The starting design was a 118-residue nanobody (VHH) directed at a Stage 0 sporulation protein A homolog, possibly a single domain of that protein.

Target: MSIRILIVDDATFMRMMIKNIVTKLGYEVVGEAENGKQAAELYSELKPDLVTMDITMPEMDGIEGVKAIKRIDPNAKIVMCSAMGQQSMVMEAIQSGAMDFIVKPFKQDRIAQAIERVMNR

Starting design: QVQLVESGGGMVQPGGSLRLSCAASGFTFSDYTMSWVRRAPGKGPEWVSTISEDGSTINYADSVKGRFTISRDNAKNTLYLQMNSLKPEDTALYYCAAIDFYHGMIHWGQGTQVTVSS

All structures and changes in binding were computed, not measured. Residues are numbered sequentially along each chain, not by an antibody scheme.

In the binder's CDR3 loop, Ile99, Phe101 and Ile106 covered a largely hydrophobic patch around target Val90, Met91, Ile94 and Phe101. The backbone of binder Gly104 hydrogen-bonded to target Arg110, and that of Ile106 to target Asp100 and Arg117. Binder Thr33 (CDR1) and Thr50 (CDR2) rested on target Met91, while the framework reached target Asn75, Gln95, Met99 and Arg121. Mutations always refer to the binder.

## Mutant 1

With Thr50 to Tyr and Met105 to Asp, predicted affinity fell far below that of the starting design. The original residues lay against target Met91 and Arg117, respectively. The mutant could not be placed reliably, so the cause remained unclear.

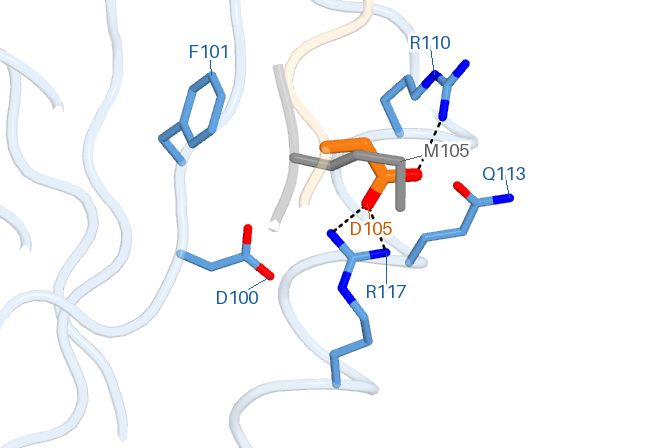
Met105 to Asp near target Arg110, Gln113 and Arg117, with the old side chain gray, the new one orange and target residues blue. The close-ups each come from a single predicted structure, whose polar contacts are dashed; a bond that most other predictions lack is treated as absent in the text.

## Mutant 2

With Ile99 to Lys and Met105 to Thr, modelled binding was much weaker than in the starting design. No dependable pose emerged, but Ile99 had touched target Met91, Ile94 and Phe101, a nonpolar setting where burying a charge would probably be costly.

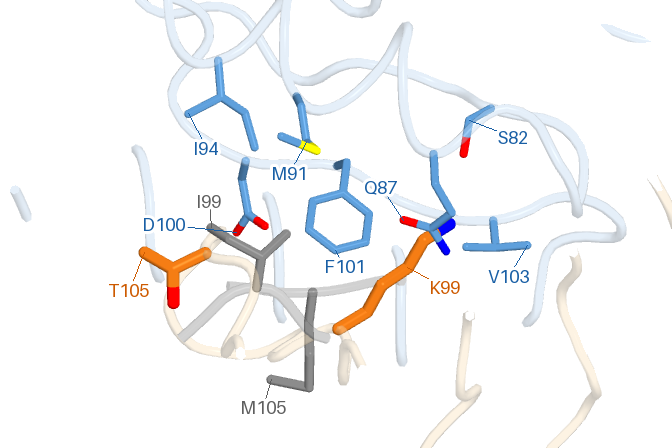
Ile99 to Lys and Met105 to Thr, with target Met91, Ile94 and Phe101.

## Mutant 3

The mutant carrying Phe29 to Ile and Ile99 to Lys was predicted to engage the target far less strongly than the starting design. Its placement was uncertain. Binder Phe29, in CDR1, had made no consistent contact, so suspicion fell on the recurring lysine.

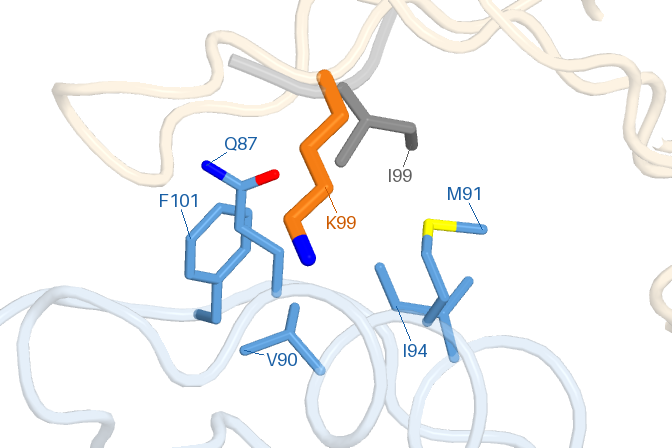
Ile99 to Lys, overlaid on the earlier pose beside target Met91, Ile94 and Phe101.

## Mutant 4

Thr50 to Glu and Asp100 to Tyr lowered predicted affinity relative to the starting design. Binder Thr50 had leaned on target Met91, while binder Asp100 had only grazed target Phe101. Without a trustworthy pose, the contacts offered no explanation.

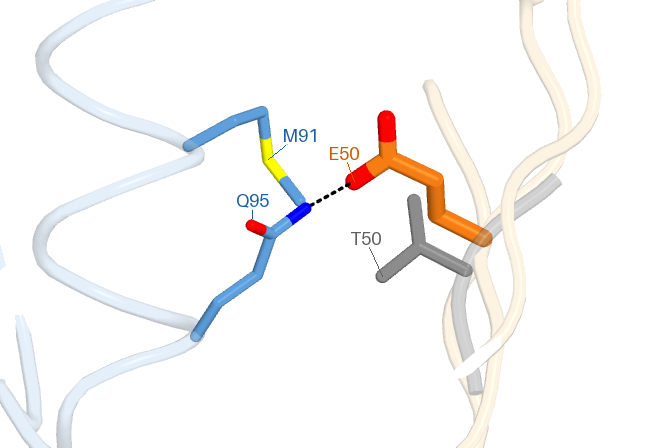
Thr50 to Glu beside target Met91 and Gln95.

## Mutant 5

Once Thr50 to Asp and Ile99 to Pro were introduced, the modelled interaction strengthened, and this mutant became the current lead. Binder Asp50 stayed against target Met91 and added a hydrogen bond to target Gln95, whose amide is a natural partner for a carboxylate. Binder Pro99 retained target Met91 and Ile94 but not Phe101, and framework Arg39 now met target Arg121. The new bond or a stiffer CDR3 may have helped, though the two mutations were not separated.

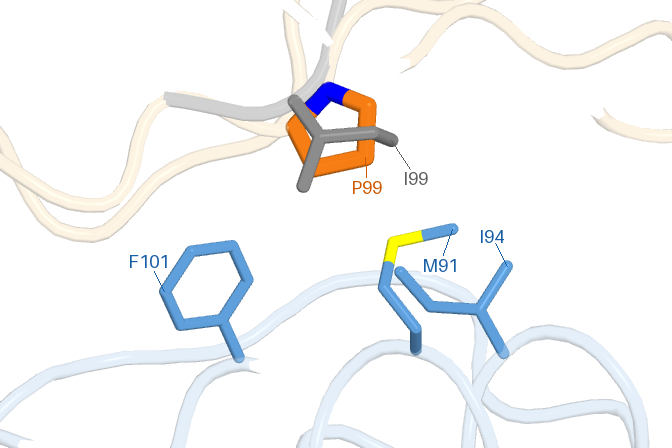
Ile99 to Pro beside target Met91, Ile94 and Phe101.

## Mutant 6

For Phe101 to Leu with Gly104 to Gln, predicted affinity dropped sharply against the current lead. The binder's Phe101 ring had spanned target Gln87, Val90, Met91 and Phe101. Leucine may cover that surface less well, and glutamine may disturb the backbone bonded to target Arg110, but there was no reliable pose to check.

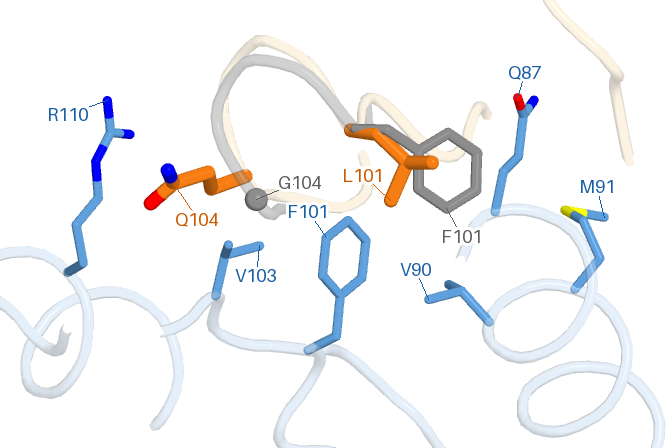
Phe101 to Leu and Gly104 to Gln, with target Val90, Met91, Phe101 and Arg110.

## Mutant 7

With Asp100 to Asn and Ile106 to Leu, computed binding was stronger than in the current lead, and both were carried forward. Binder Asn100 still only brushed target Phe101. Leu106 kept isoleucine's packing against target Ile94, Asp100 and Phe101, along with its backbone bonds.

Elsewhere, binder Tyr95 gained contact with target Arg121 and binder Met105 with target Arg117, while Pro99 traded target Ile94 for Phe101. Leucine branches farther from the backbone than isoleucine, which may have let the loop settle differently.

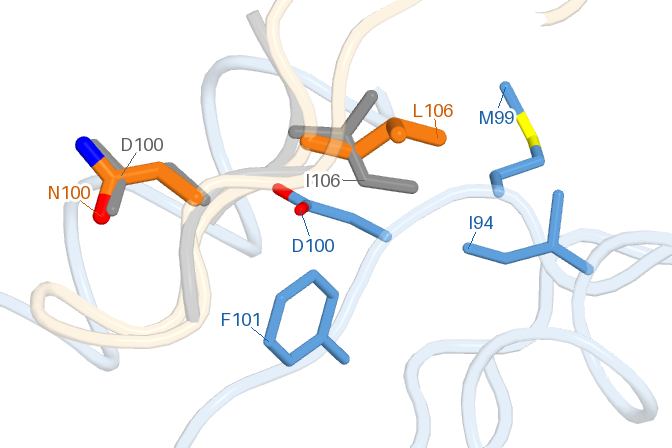
Ile106 to Leu and Asp100 to Asn, with target Ile94, Asp100 and Phe101.

## Mutant 8

The mutant carrying Tyr102 to Glu and His103 to Arg was predicted to engage the target more strongly than the current lead, and replaced it. Both before and after, binder position 102 had no steady partner and position 103 only skimmed target Arg110. The contacts did not explain the gain.

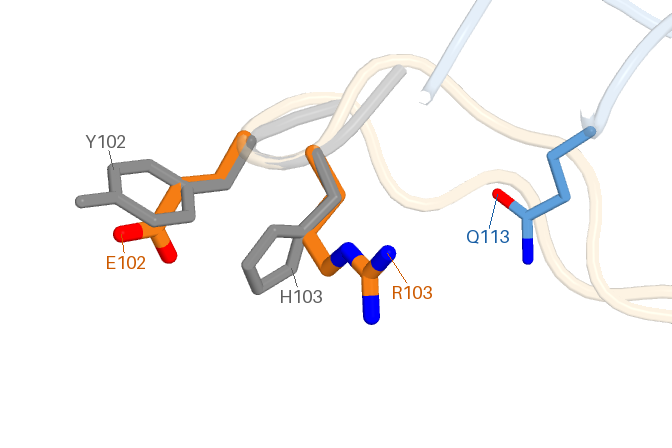
His103 to Arg and Tyr102 to Glu, with target Gln113.

## Mutant 9

Phe101 to Trp and Leu106 to Glu left predicted affinity far below the current lead's. Both original residues had covered the hydrophobic patch. The mutant had no convincing pose, but a bulkier ring and a charge near target Ile94 were both plausible liabilities.

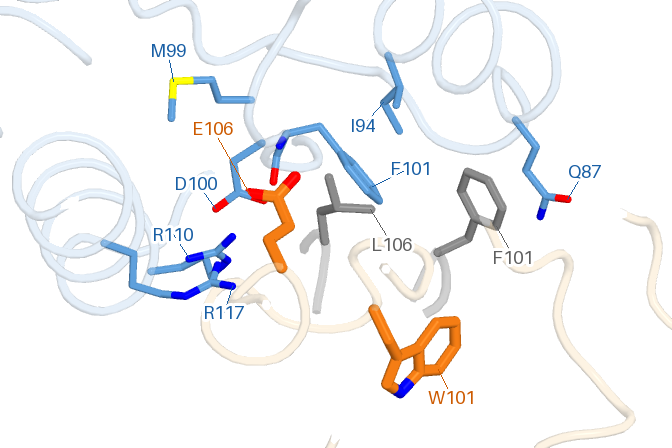
Leu106 to Glu and Phe101 to Trp, overlaid on the earlier pose with target Gln87, Ile94 and Phe101.

## Mutant 10

Once Phe101 to Lys and Gly104 to Glu entered the current lead, the modelled interaction weakened greatly. Charged residues replaced the ring on target Val90 and Met91 and the glycine bonded to target Arg110. Either could have been responsible, and the new contacts could not be established.

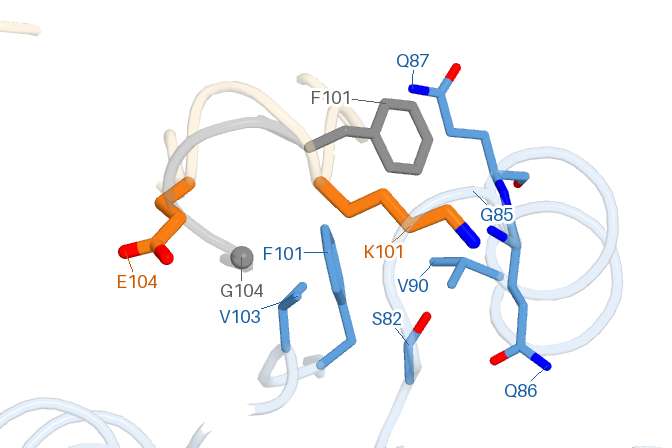
Phe101 to Lys and Gly104 to Glu, overlaid on the earlier pose with target Gln87, Val90, Phe101 and Val103.

## Mutant 11

For Asp50 to Thr with Gly104 to Asn, predicted affinity fell steeply from the current lead. Threonine gave up the hydrogen bond to target Gln95. Binder Asn104 kept the backbone bond to target Arg110 and reached target Val103, but binder Pro99 lost target Phe101. A side chain at 104 may have shifted the loop.

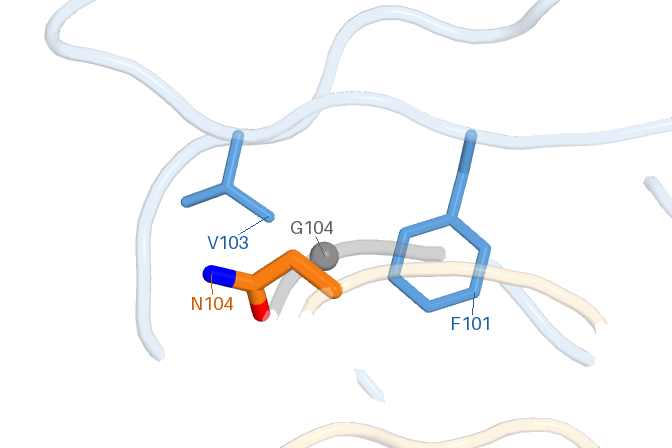
Gly104 to Asn beside target Phe101 and Val103.

## Mutant 12

With Met34 to Leu and Pro99 to Lys, computed binding was much weaker than in the current lead. Binder Met34 had no lasting contact, whereas Pro99 had sat on target Met91 and Phe101. Although the pose was unresolved, the result again suggested that lysine suits this patch poorly.

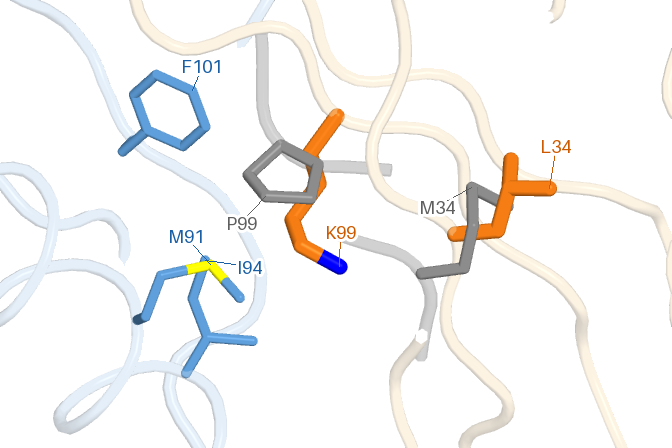
Pro99 to Lys and Met34 to Leu, with target Met91, Ile94 and Phe101.

## Mutant 13

The mutant carrying Asp50 to Leu and Gly104 to Val was predicted to hold the target far less tightly than the current lead. It could not be positioned with confidence. Leucine's side chain cannot hydrogen-bond to target Gln95, and valine may restrict the backbone that had met target Arg110.

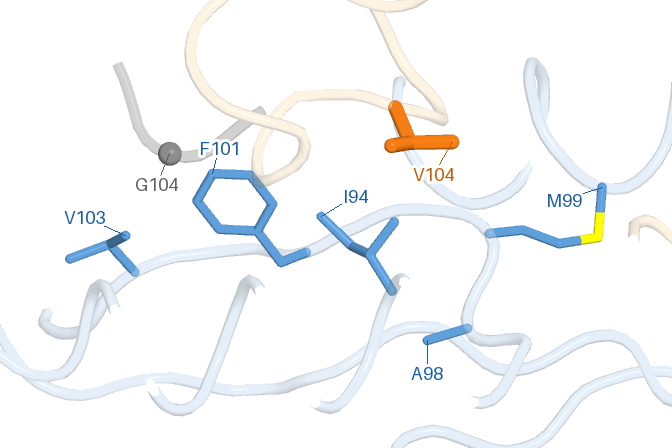
Gly104 to Val, overlaid on the earlier pose with target Ile94, Phe101 and Val103.

## Mutant 14

Leu106 to Ile and His107 to Tyr sharply reduced predicted affinity relative to the current lead. Binder Ile106 kept its packing but lost the backbone bond to target Arg117, and Tyr107 lost histidine's faint touch on that residue. The bonds from binder Gly42 to target Asn75 and binder Gly104 to target Arg110 also disappeared, as did Pro99's contact with target Phe101. Binder Arg103 now lay near target Arg110, a likely repulsion.

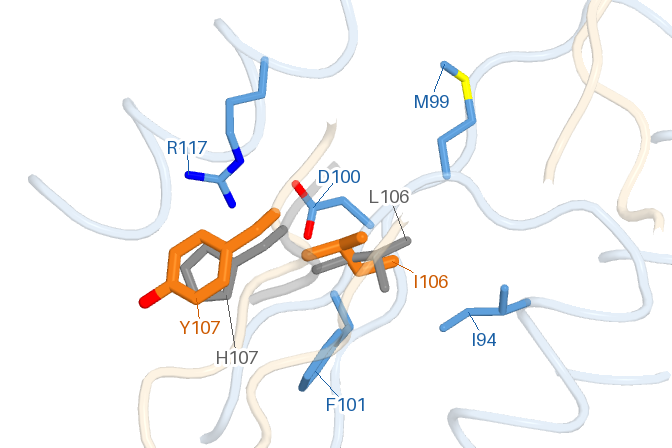
Leu106 to Ile and His107 to Tyr, with target Ile94, Asp100, Phe101 and Arg117.

## Mutant 15

Once Glu102 to Lys and Leu106 to Ile were made in the current lead, the modelled interaction weakened greatly. Binder position 102 still had no steady contact. Again the backbone bonds to target Arg110 and Arg117 vanished, binder Pro99 left target Phe101, and binder Arg103 approached target Arg110. Binder Trp108 also lost target Asp100. The repeated pattern implicated the shared isoleucine, although it was never tested alone.

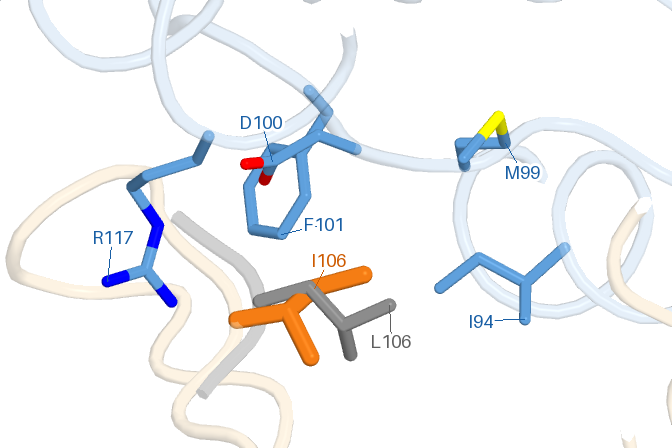
Leu106 to Ile beside target Ile94, Asp100, Phe101 and Arg117.

## Mutant 16

For Pro99 to Tyr with Leu106 to Gly, predicted affinity sank far below the current lead's. Tyrosine kept target Phe101 and exchanged target Met91 for Ile94. Glycine lost leucine's packing and backbone bonds, suggesting that the side chain had helped position the main chain. Binder Gly42 and Met105 also parted from target Asn75 and Arg117, respectively.

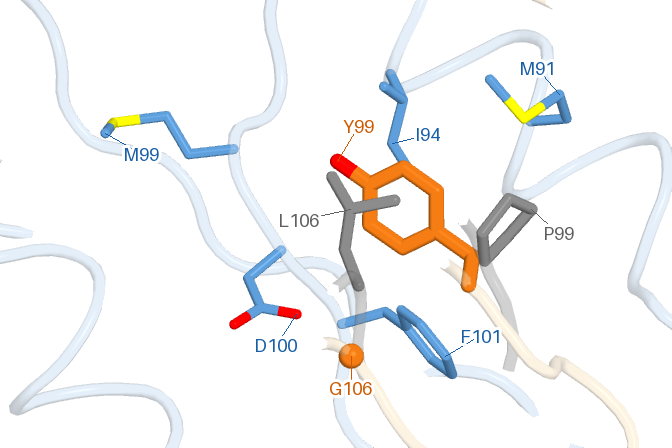
Leu106 to Gly and Pro99 to Tyr, with target Met91, Ile94, Asp100 and Phe101.

## Mutant 17

With Thr33 to Val and Gly104 to Glu, computed binding was far weaker than in the current lead. Binder Val33 rested more fully on target Met91, and Glu104 reached target Val103 while keeping the backbone bond to target Arg110. These contacts did not account for the loss.

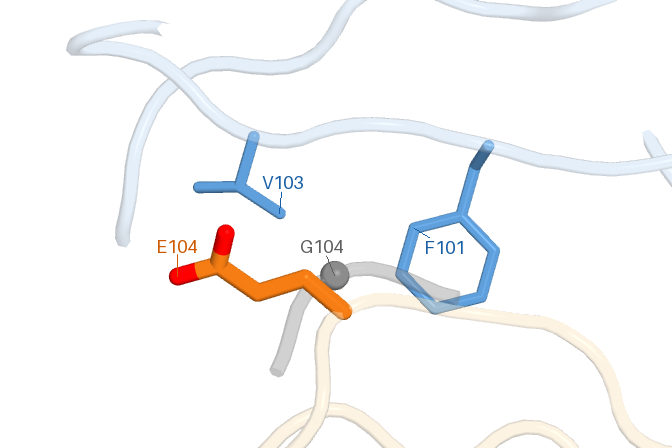
Gly104 to Glu beside target Phe101 and Val103.

## The resulting design

Mutant 8 was the best overall, with predicted binding far stronger than at the start and a confidently modelled interface. It carried Thr50 to Asp, Ile99 to Pro, Asp100 to Asn, Tyr102 to Glu, His103 to Arg and Ile106 to Leu.

Final design: QVQLVESGGGMVQPGGSLRLSCAASGFTFSDYTMSWVRRAPGKGPEWVSDISEDGSTINYADSVKGRFTISRDNAKNTLYLQMNSLKPEDTALYYCAAPNFERGMLHWGQGTQVTVSS

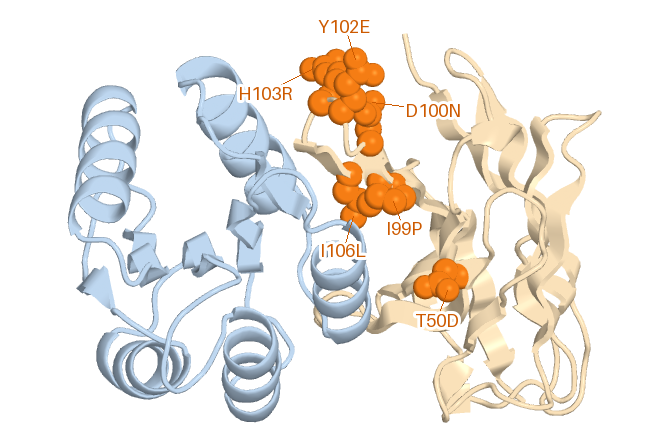
The final complex, with the target pale blue, the binder pale orange and side chains that differ from the start as orange spheres.

## What the target wants

Mutations came in pairs, so preferences at single positions are inferences. The predictions favored nonpolar binder residues, Pro99, Phe101 and Leu106, over the patch formed by target Val90, Met91, Ile94 and Phe101. Around it, they favored a short hydrogen-bond acceptor, binder Asp50, facing target Gln95, and backbone bonds from binder Gly104 and Leu106 to target Arg110, Asp100 and Arg117. Binder Met105 and framework Pro45, Trp47, Tyr95 and Trp108 supplied further packing.

The predictions disfavored designs with a charge at binder position 99, 101 or 106, a replacement for Asp50, Phe101 or Leu106, or any of the side chains tried in place of Gly104, even those that added a contact.